Nanobody variants against the ribonuclease VapC

VapC is a bacterial ribonuclease, the toxin of a family of toxin-antitoxin systems. The site studied here spanned several helices and adjoining loops, with hydrophobic side chains bordered by acidic ones.

Target sequence: MIALDTSSLISYMAGDEGADVEAVDLALEHKQGVLPPIVLAEMLSDPRLPASVADLLRELPLLPLHDGFWERSGLLRARLIRQGRKAPLADSLIAQTCIDNDVPLITRDTDFRPFERLGGLRLAP

Starting nanobody (VHH) sequence: EVQLVESGGGLVQAGGSLRLFCAASGFTVSDYPMSWLRQAPGKRREWVALILRIGIPLYADSVKDRFTISRDNAKNTVSLQMNSLKPEDTAIYFCARGQLPLFKSYGEGPTYWGQGTQVTVSS

Structure prediction before any mutation:
């Protein structure tokens, strides 16, 4: 299983090039793509999102949230802030979801790199 | 050289059907997401349909359930079946490689476009 971030999903659907969009394409082809629930909420938040895109996203498995997820997410974010990182709340929630489920995240957003280094997030490719 | 050539446009009465074709050369259509866009007079170009490399079709809300995008890998073509046509579907229709104008990629048009084919739906 491999988690898909909003940034790579948007770029994939836009036909952008990159290692991340190639990884999204393979993940969908092999039915290994999963969503952090927060990513689904972010994608559906755009009122211009076509219904067919929303339907595709709803068919992807959601990663479960485990007991203590909210506290761990806050503590992960605090750890990054203490080290001088911005650590947006949404990114902290996405990272913790992937960590708790032991799945890598496909993203082109470099804001996830501190979560890899300091939080145990695995980034793919 | 990458080329996209649209055909199949014409005049049709409201409620009618039309099938557009896009012949691709210089690349294999199954290797890329392929799209249809349209531009009505005085309006911005808008996305109509996309077929992902893996074969999943996606549609704009305005055409969902009326239009069907498909591809023929043997002929290296993409087509758009348009049913239940309305006067507001009147536009120049373009075949393109890899365009879904959402989010951050909205200002970046497709790299390759056809010349377009006119569809006119009379009331």
């Amino acid at each position: 299983m491999i988690a898909l971030d909003t940034s790579s999903l948007i770029s994939y659907m836009a036909g952008d090039e990159g290692a991340d969009v190639e990884a999204v394409d393979l993940a969908l082809e092999h039915k290994q793509g999963v969503l952090p629930p927060i990513v689904l909420a972010e994608m559906l938040s755009d009122p211009r999102l076509p219904a067919s895109v929303a339907d595709l996203l709803r068919e992807l498995p959601l990663l479960p949230l485990h007991d203590g997820f909210w506290e761990r997410s806050g503590l992960l974010r605090a750890r990054l802030i203490r080290q001088g990182r911005k650590a947006p709340l949404a990114d902290s929630l996405i990272a913790q979801t992937c960590i708790d489920n032991d799945v890598p995240l496909i993203t082109r957003d470099t804001d996830f790199r501190p979560f890899e280094r300091l939080g145990g997030l695995r980034l793919a490719p | 050289e990458v080329q996209l050539v649209e055909s199949g446009g014409g005049l049709v009465q409201a409620g009618g059907s039309l099938r557009l074709f896009c012949a691709a050369s210089g690349f294999t259509v199954s290797d890329y997401p392929m799209s249809w866009l349209r531009q009505a007079p005085g309006k911005r170009r808008e996305w109509v349909a996309l077929i992902l490399r893996i074969g999943i079709p996606l549609y704009a809300d305005s055409v969902k359930d009326r239009f069907t995008i498909s591809r023929d890998n043997a002929k290296n073509t993409v087509s758009l079946q348009m049913n239940s046509l309305k006067p507001e579907d009147t536009a120049i229709y373009f075949c393109a490689r890899g365009q879904l104008p959402l989010f951050k990629s909205y200002g970046e048009g497709p790299t390759y476009w056809g010349q377009g084919t006119q569809v006119t739906v009379s009331s």

All structures and effects on binding were computed, and none was tested experimentally. Residues are numbered sequentially along each chain, without an antibody numbering scheme. Each trial mutated the current lead, meaning the best design up to that point.

1. P33N/G107S came out far ahead of the starting design in predicted binding and became the current lead. In CDR1, P33 had grazed target G15, whereas N33 grazed target Y12. Position 107 in CDR3 held no steady contact as either glycine or serine. These light contacts did not explain so large a gain, and neither mutation was tried alone.

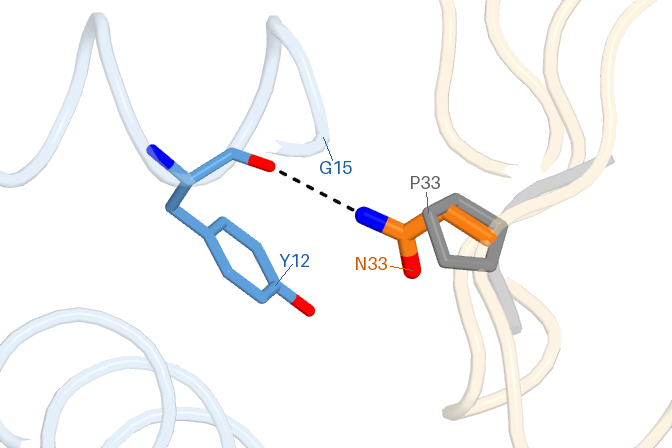
P33N beside target Y12 and G15, with the old side chain in gray, the new one in orange and target residues in blue. The close-ups each come from a single predicted structure, whose polar contacts are dashed; the text counts only contacts that most of the models share.

2. N33D/L100F left the current lead as much the better predicted binder. Binder L100 had packed against target M13 and shared a backbone hydrogen bond with target A14, but the variant could not be placed reliably on the target. A new negative charge near an acidic surface or an oversized ring at position 100 may have been responsible.

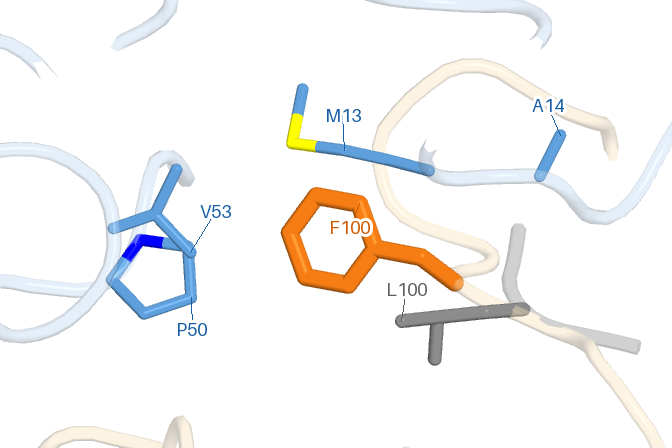
L100F with target M13, A14, P50 and V53.

3. F103L made little predicted difference to complex formation and was not kept. The phenylalanine had rested on target I10, M43, D46 and L49. Leucine packed only on D46 and hydrogen-bonded to it through its own backbone, while binder Q99 gained a backbone hydrogen bond with target A14. The new bonds may have offset the lost packing.

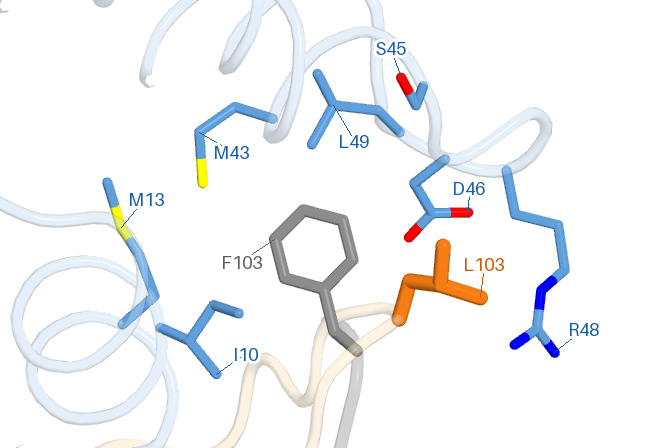
F103L among target I10, M43, D46 and L49.

4. The binder bearing P110Y was predicted to engage the target far less tightly than the current lead. Neither residue made steady contact with the target, so contacts offered no explanation. Proline restricts the backbone, and it may have helped hold CDR3 in shape.

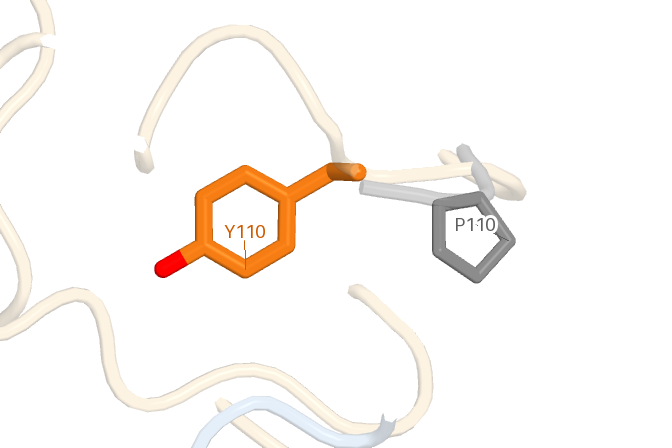
P110Y, with the old binder laid onto the new pose and no target residue near enough to draw.

5. Q99L/L102I fell behind the current lead in predicted binding. Binder Q99 had only brushed target A14, while L99 packed on target Y12 and G15. At position 102, leucine had lain against target M13, but isoleucine met target P50 instead. Leaving M13 may have cost more than the new packing returned, although the two mutations were not separated.

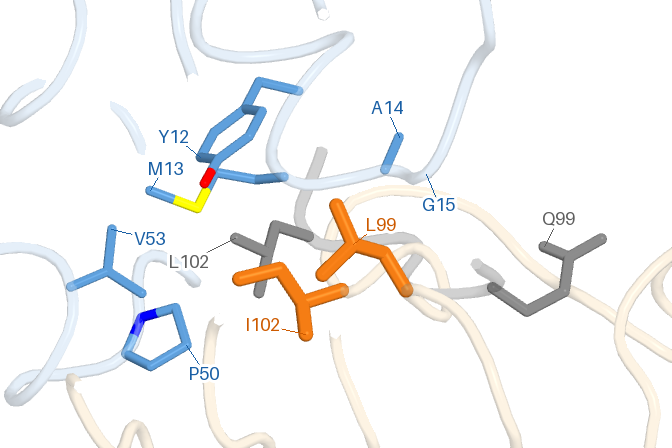
Q99L and L102I with target Y12, M13, A14, G15 and P50.

6. With G98L, the current lead remained by far the better binder in the models. The glycine had lightly touched target A14 and G15, and leucine merely skimmed G15. The larger side chain thus gained no real packing, and CDR3 may have needed the small size or backbone freedom of glycine here.

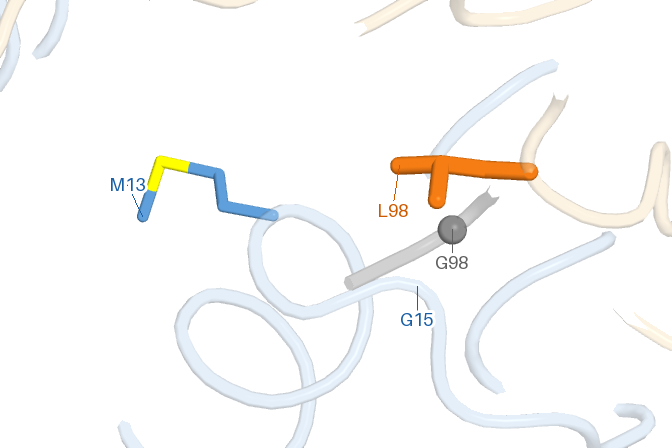
G98L near target M13 and G15.

7. For I54L, the predicted consequence for complex formation was a loss. Both side chains packed from CDR2 against target L28 and E29, so the contacts did not account for the difference. The two isomers branch at different carbons, which could have altered the local fit.

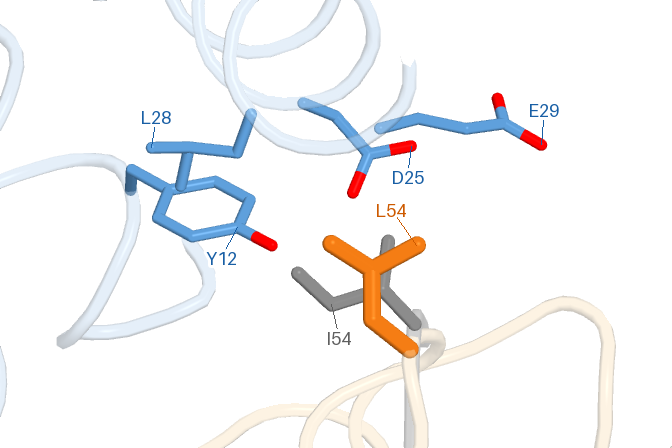
I54L with target Y12, D25, L28 and E29.

8. The R53N/Y59W variant was expected to bind much less tightly than the current lead. Binder R53 had packed on target D25 and formed a salt bridge with it, whereas N53 made hydrogen bonds to target Y12 and D25. Binder W59 kept the tyrosine's backbone hydrogen bond to target S52 and added packing there. Loss of the charge pair was a plausible cause, though the tryptophan could have contributed.

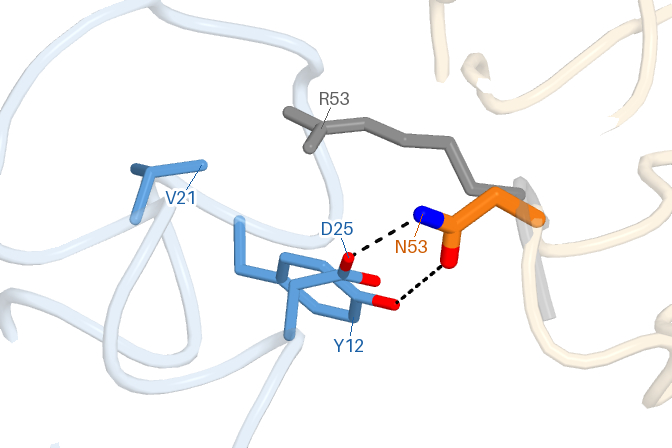
R53N with target Y12, V21 and D25.

9. R53M finished far behind the current lead in predicted binding, and no dependable model of the complex emerged. Methionine is long and flexible like arginine, but cannot form the salt bridge to target D25. Together with trial 8, this suggested that the position needed its positive charge.

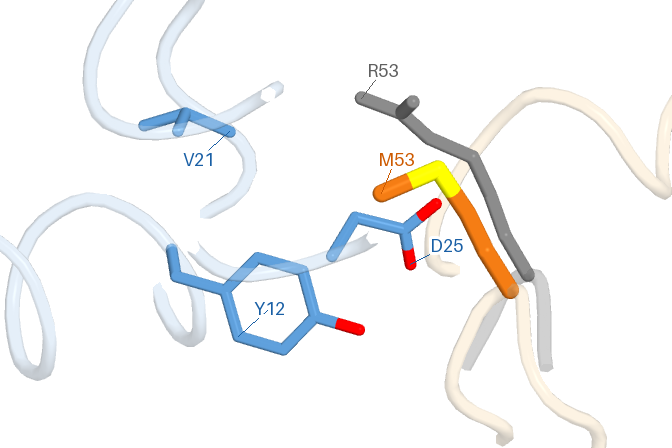
R53M with target Y12, V21 and D25.

10. After L58S, the current lead was still much the stronger predicted binder. Binder L58 had sat against S52 and V53 on a target helix, and the serine variant had no convincing bound arrangement. A short polar side chain probably could not cover this partly hydrophobic surface.

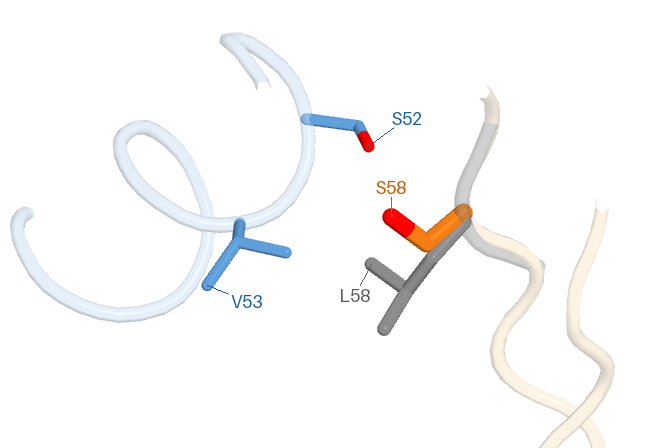
L58S beside target S52 and V53, with the variant laid onto the earlier design's pose.

11. I54A/L100I brought a predicted gain in complex formation and became the current lead. Binder I54 had packed on target L28 and E29; alanine kept L28, and its backbone hydrogen-bonded to target Y12 and D25. Binder I100 retained the backbone bond with target A14 but lost the packing on M13. Elsewhere, binder L52 reached target M13, binder R53 added a salt bridge with target E22, and binder K64 packed on target S52. The smaller residue may have let CDR2 settle closer, but neither mutation was isolated.

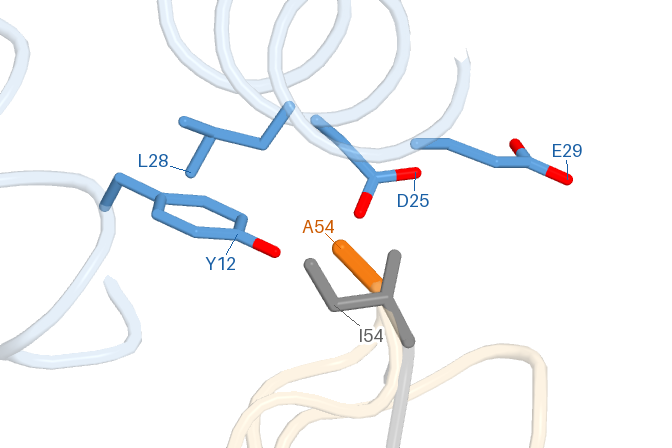
I54A with target Y12, D25, L28 and E29.

12. The binder carrying I100L/K104G/S105Y was predicted to hold the target more tightly than the current lead, and replaced it. The restored L100 packed on target M13 and made backbone hydrogen bonds with M13 and A14. Position 104 had no steady contact before or after. Binder S105 had none either, but Y105 lay against target I10, A14 and D16 and hydrogen-bonded to D16, a mixed surface suited to a ring with a hydroxyl group. The pose also shifted: binder N33, Q99 and L102 gained contacts with target Y12, A14 and L49 respectively, while binder L52 left target M13 and binder A54 lost its backbone bonds. The gain could not be assigned to one mutation.

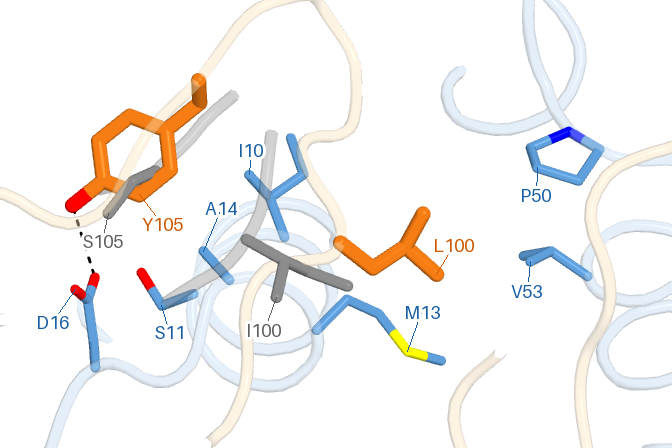
I100L and S105Y with target I10, M13, A14 and D16, the old binder laid onto the new pose.

13. L50K/L52V/G98R came out far behind the current lead in predicted binding, with no trustworthy placement on the target. Binder L50 had grazed target M13, binder L52 had packed on target Y12, and binder G98 had skimmed target M13 to G15. Two long, charged side chains may have been hard to accommodate there, and valine may have been too short to reach Y12.

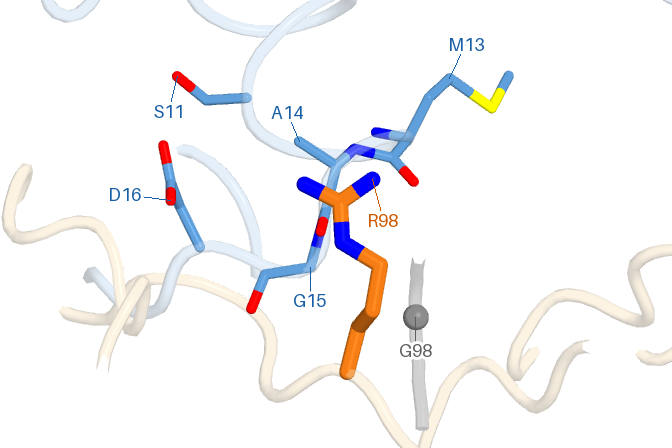
G98R near target M13, A14, G15 and D16, with the variant laid onto the earlier design's pose.

14. L50M outperformed the current lead as a predicted binder and was carried forward. Leucine had scarcely reached target M13, whereas methionine packed against it. Because this mutation came alone, the gain belonged to it, probably because the longer, unbranched side chain filled a gap.

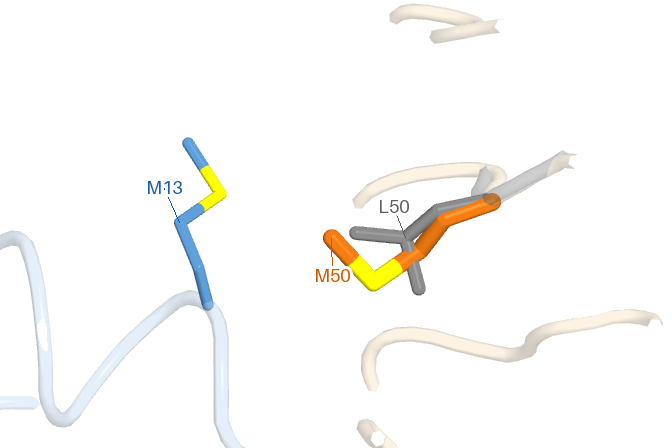
L50M beside target M13.

15. M50L/A54V/F103L produced no clear change in predicted complex formation and was not adopted. Binder L50 again only grazed target M13, while V54 added target L28 to alanine's contact with E29. Binder L103 kept target M43 and D46 but lost I10 and S45. Binder L102 moved from target L49 onto I10 and M43, binder L52 gained target M13, and binder I56 left target L56. The added packing may have balanced the loss of the methionine.

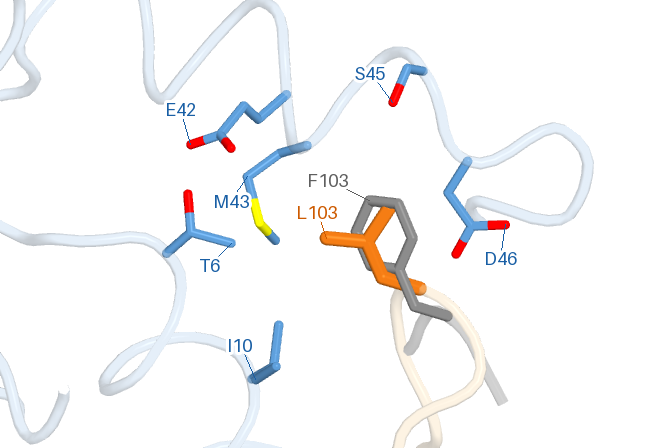
F103L with target I10, M43, S45 and D46.

16. With Q99W, the binder was modelled as engaging the target less tightly than the current lead. Binder Q99 had shared a backbone hydrogen bond with target A14, while tryptophan only brushed M13 and A14. Binder Y105 also lost its packing on target D16, and binder S107 lost both its packing on target A14 and its hydrogen bond to D16. The bulky ring appeared to have disturbed the wider loop.

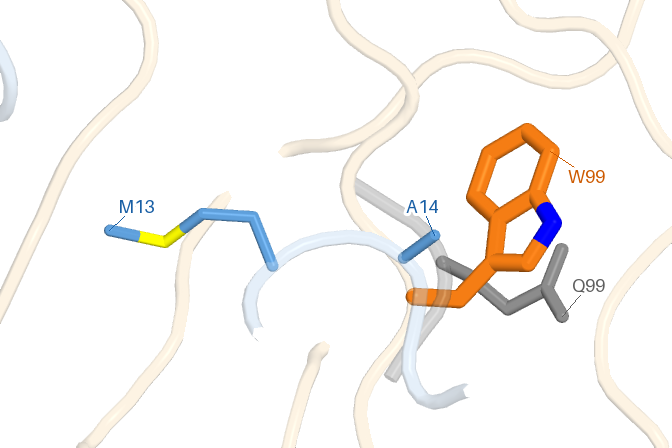
Q99W beside target M13 and A14.

17. N33W/L100T/L102V trailed the current lead by a wide margin in predicted binding, and its position on the target was uncertain. Binder N33 had packed on target Y12 and hydrogen-bonded to its backbone and side chain. Both leucines had covered target M13, with L102 also reaching target L49. Crowding at position 33, shorter side chains around M13, or both could have caused the loss.

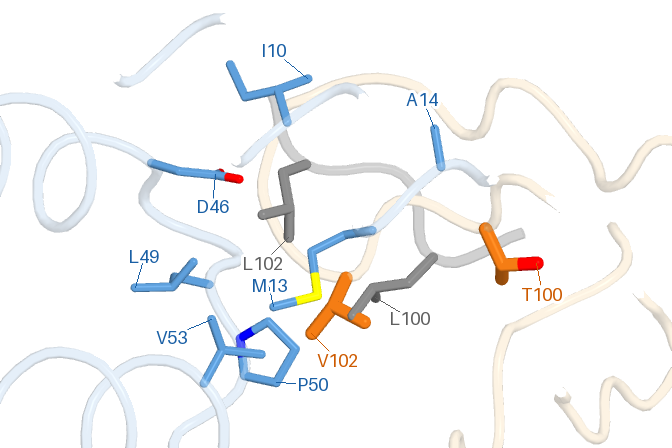
L100T and L102V with target M13, A14 and L49, the variant laid onto the earlier design's pose.

The best design overall came from trial 14 and was predicted to bind far better than the start. It carried P33N/L50M/I54A/K104G/S105Y/G107S, and its interface was modelled with confidence.

Final sequence: EVQLVESGGGLVQAGGSLRLFCAASGFTVSDYNMSWLRQAPGKRREWVAMILRAGIPLYADSVKDRFTISRDNAKNTVSLQMNSLKPEDTAIYFCARGQLPLFGYYSEGPTYWGQGTQVTVSS

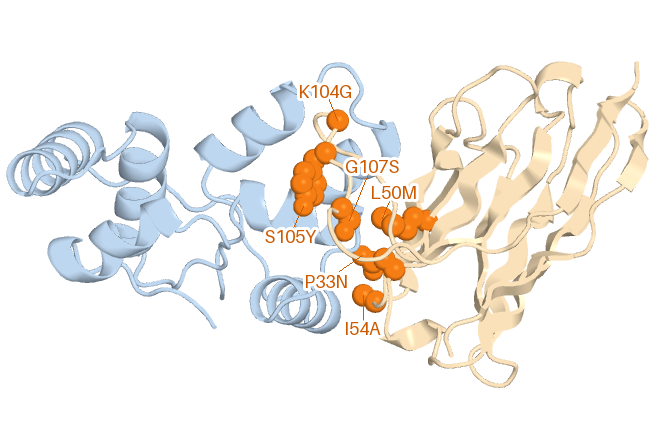
The whole final complex, with the target in pale blue, the binder in pale orange and side chains that differ from the start as orange spheres.

The predictions favored a binder that surrounded target M13 with aliphatic or methionine side chains, here M50, L58, L100 and L102, with L58 also covering target S52, V53 and L56. Target Y12 was met by binder L52 and the hydrogen-bonding N33. Binder position 103, against target M43 and D46, accepted phenylalanine or leucine, and the best-performing designs had a small alanine or valine at 54.

At the acidic border, the favored design supplied positive charges and hydrogen-bond donors. Binder R53 paired with target E22 and D25, and binder Y105 and S107 bonded to target D16. Binder K64 and R97 formed salt bridges with target D55 and E17 respectively, though neither was varied. The backbone of binder Q99 and L100 bonded to that of target A14 and M13.

The predictions disfavored removing the charge at binder position 53, placing a small polar residue at 58, using leucine at 54, and substituting bulky residues for G98, Q99 or P110. Charged residues at 33 or 50 and tryptophan at 33 also fared poorly, but were tried only alongside other mutations.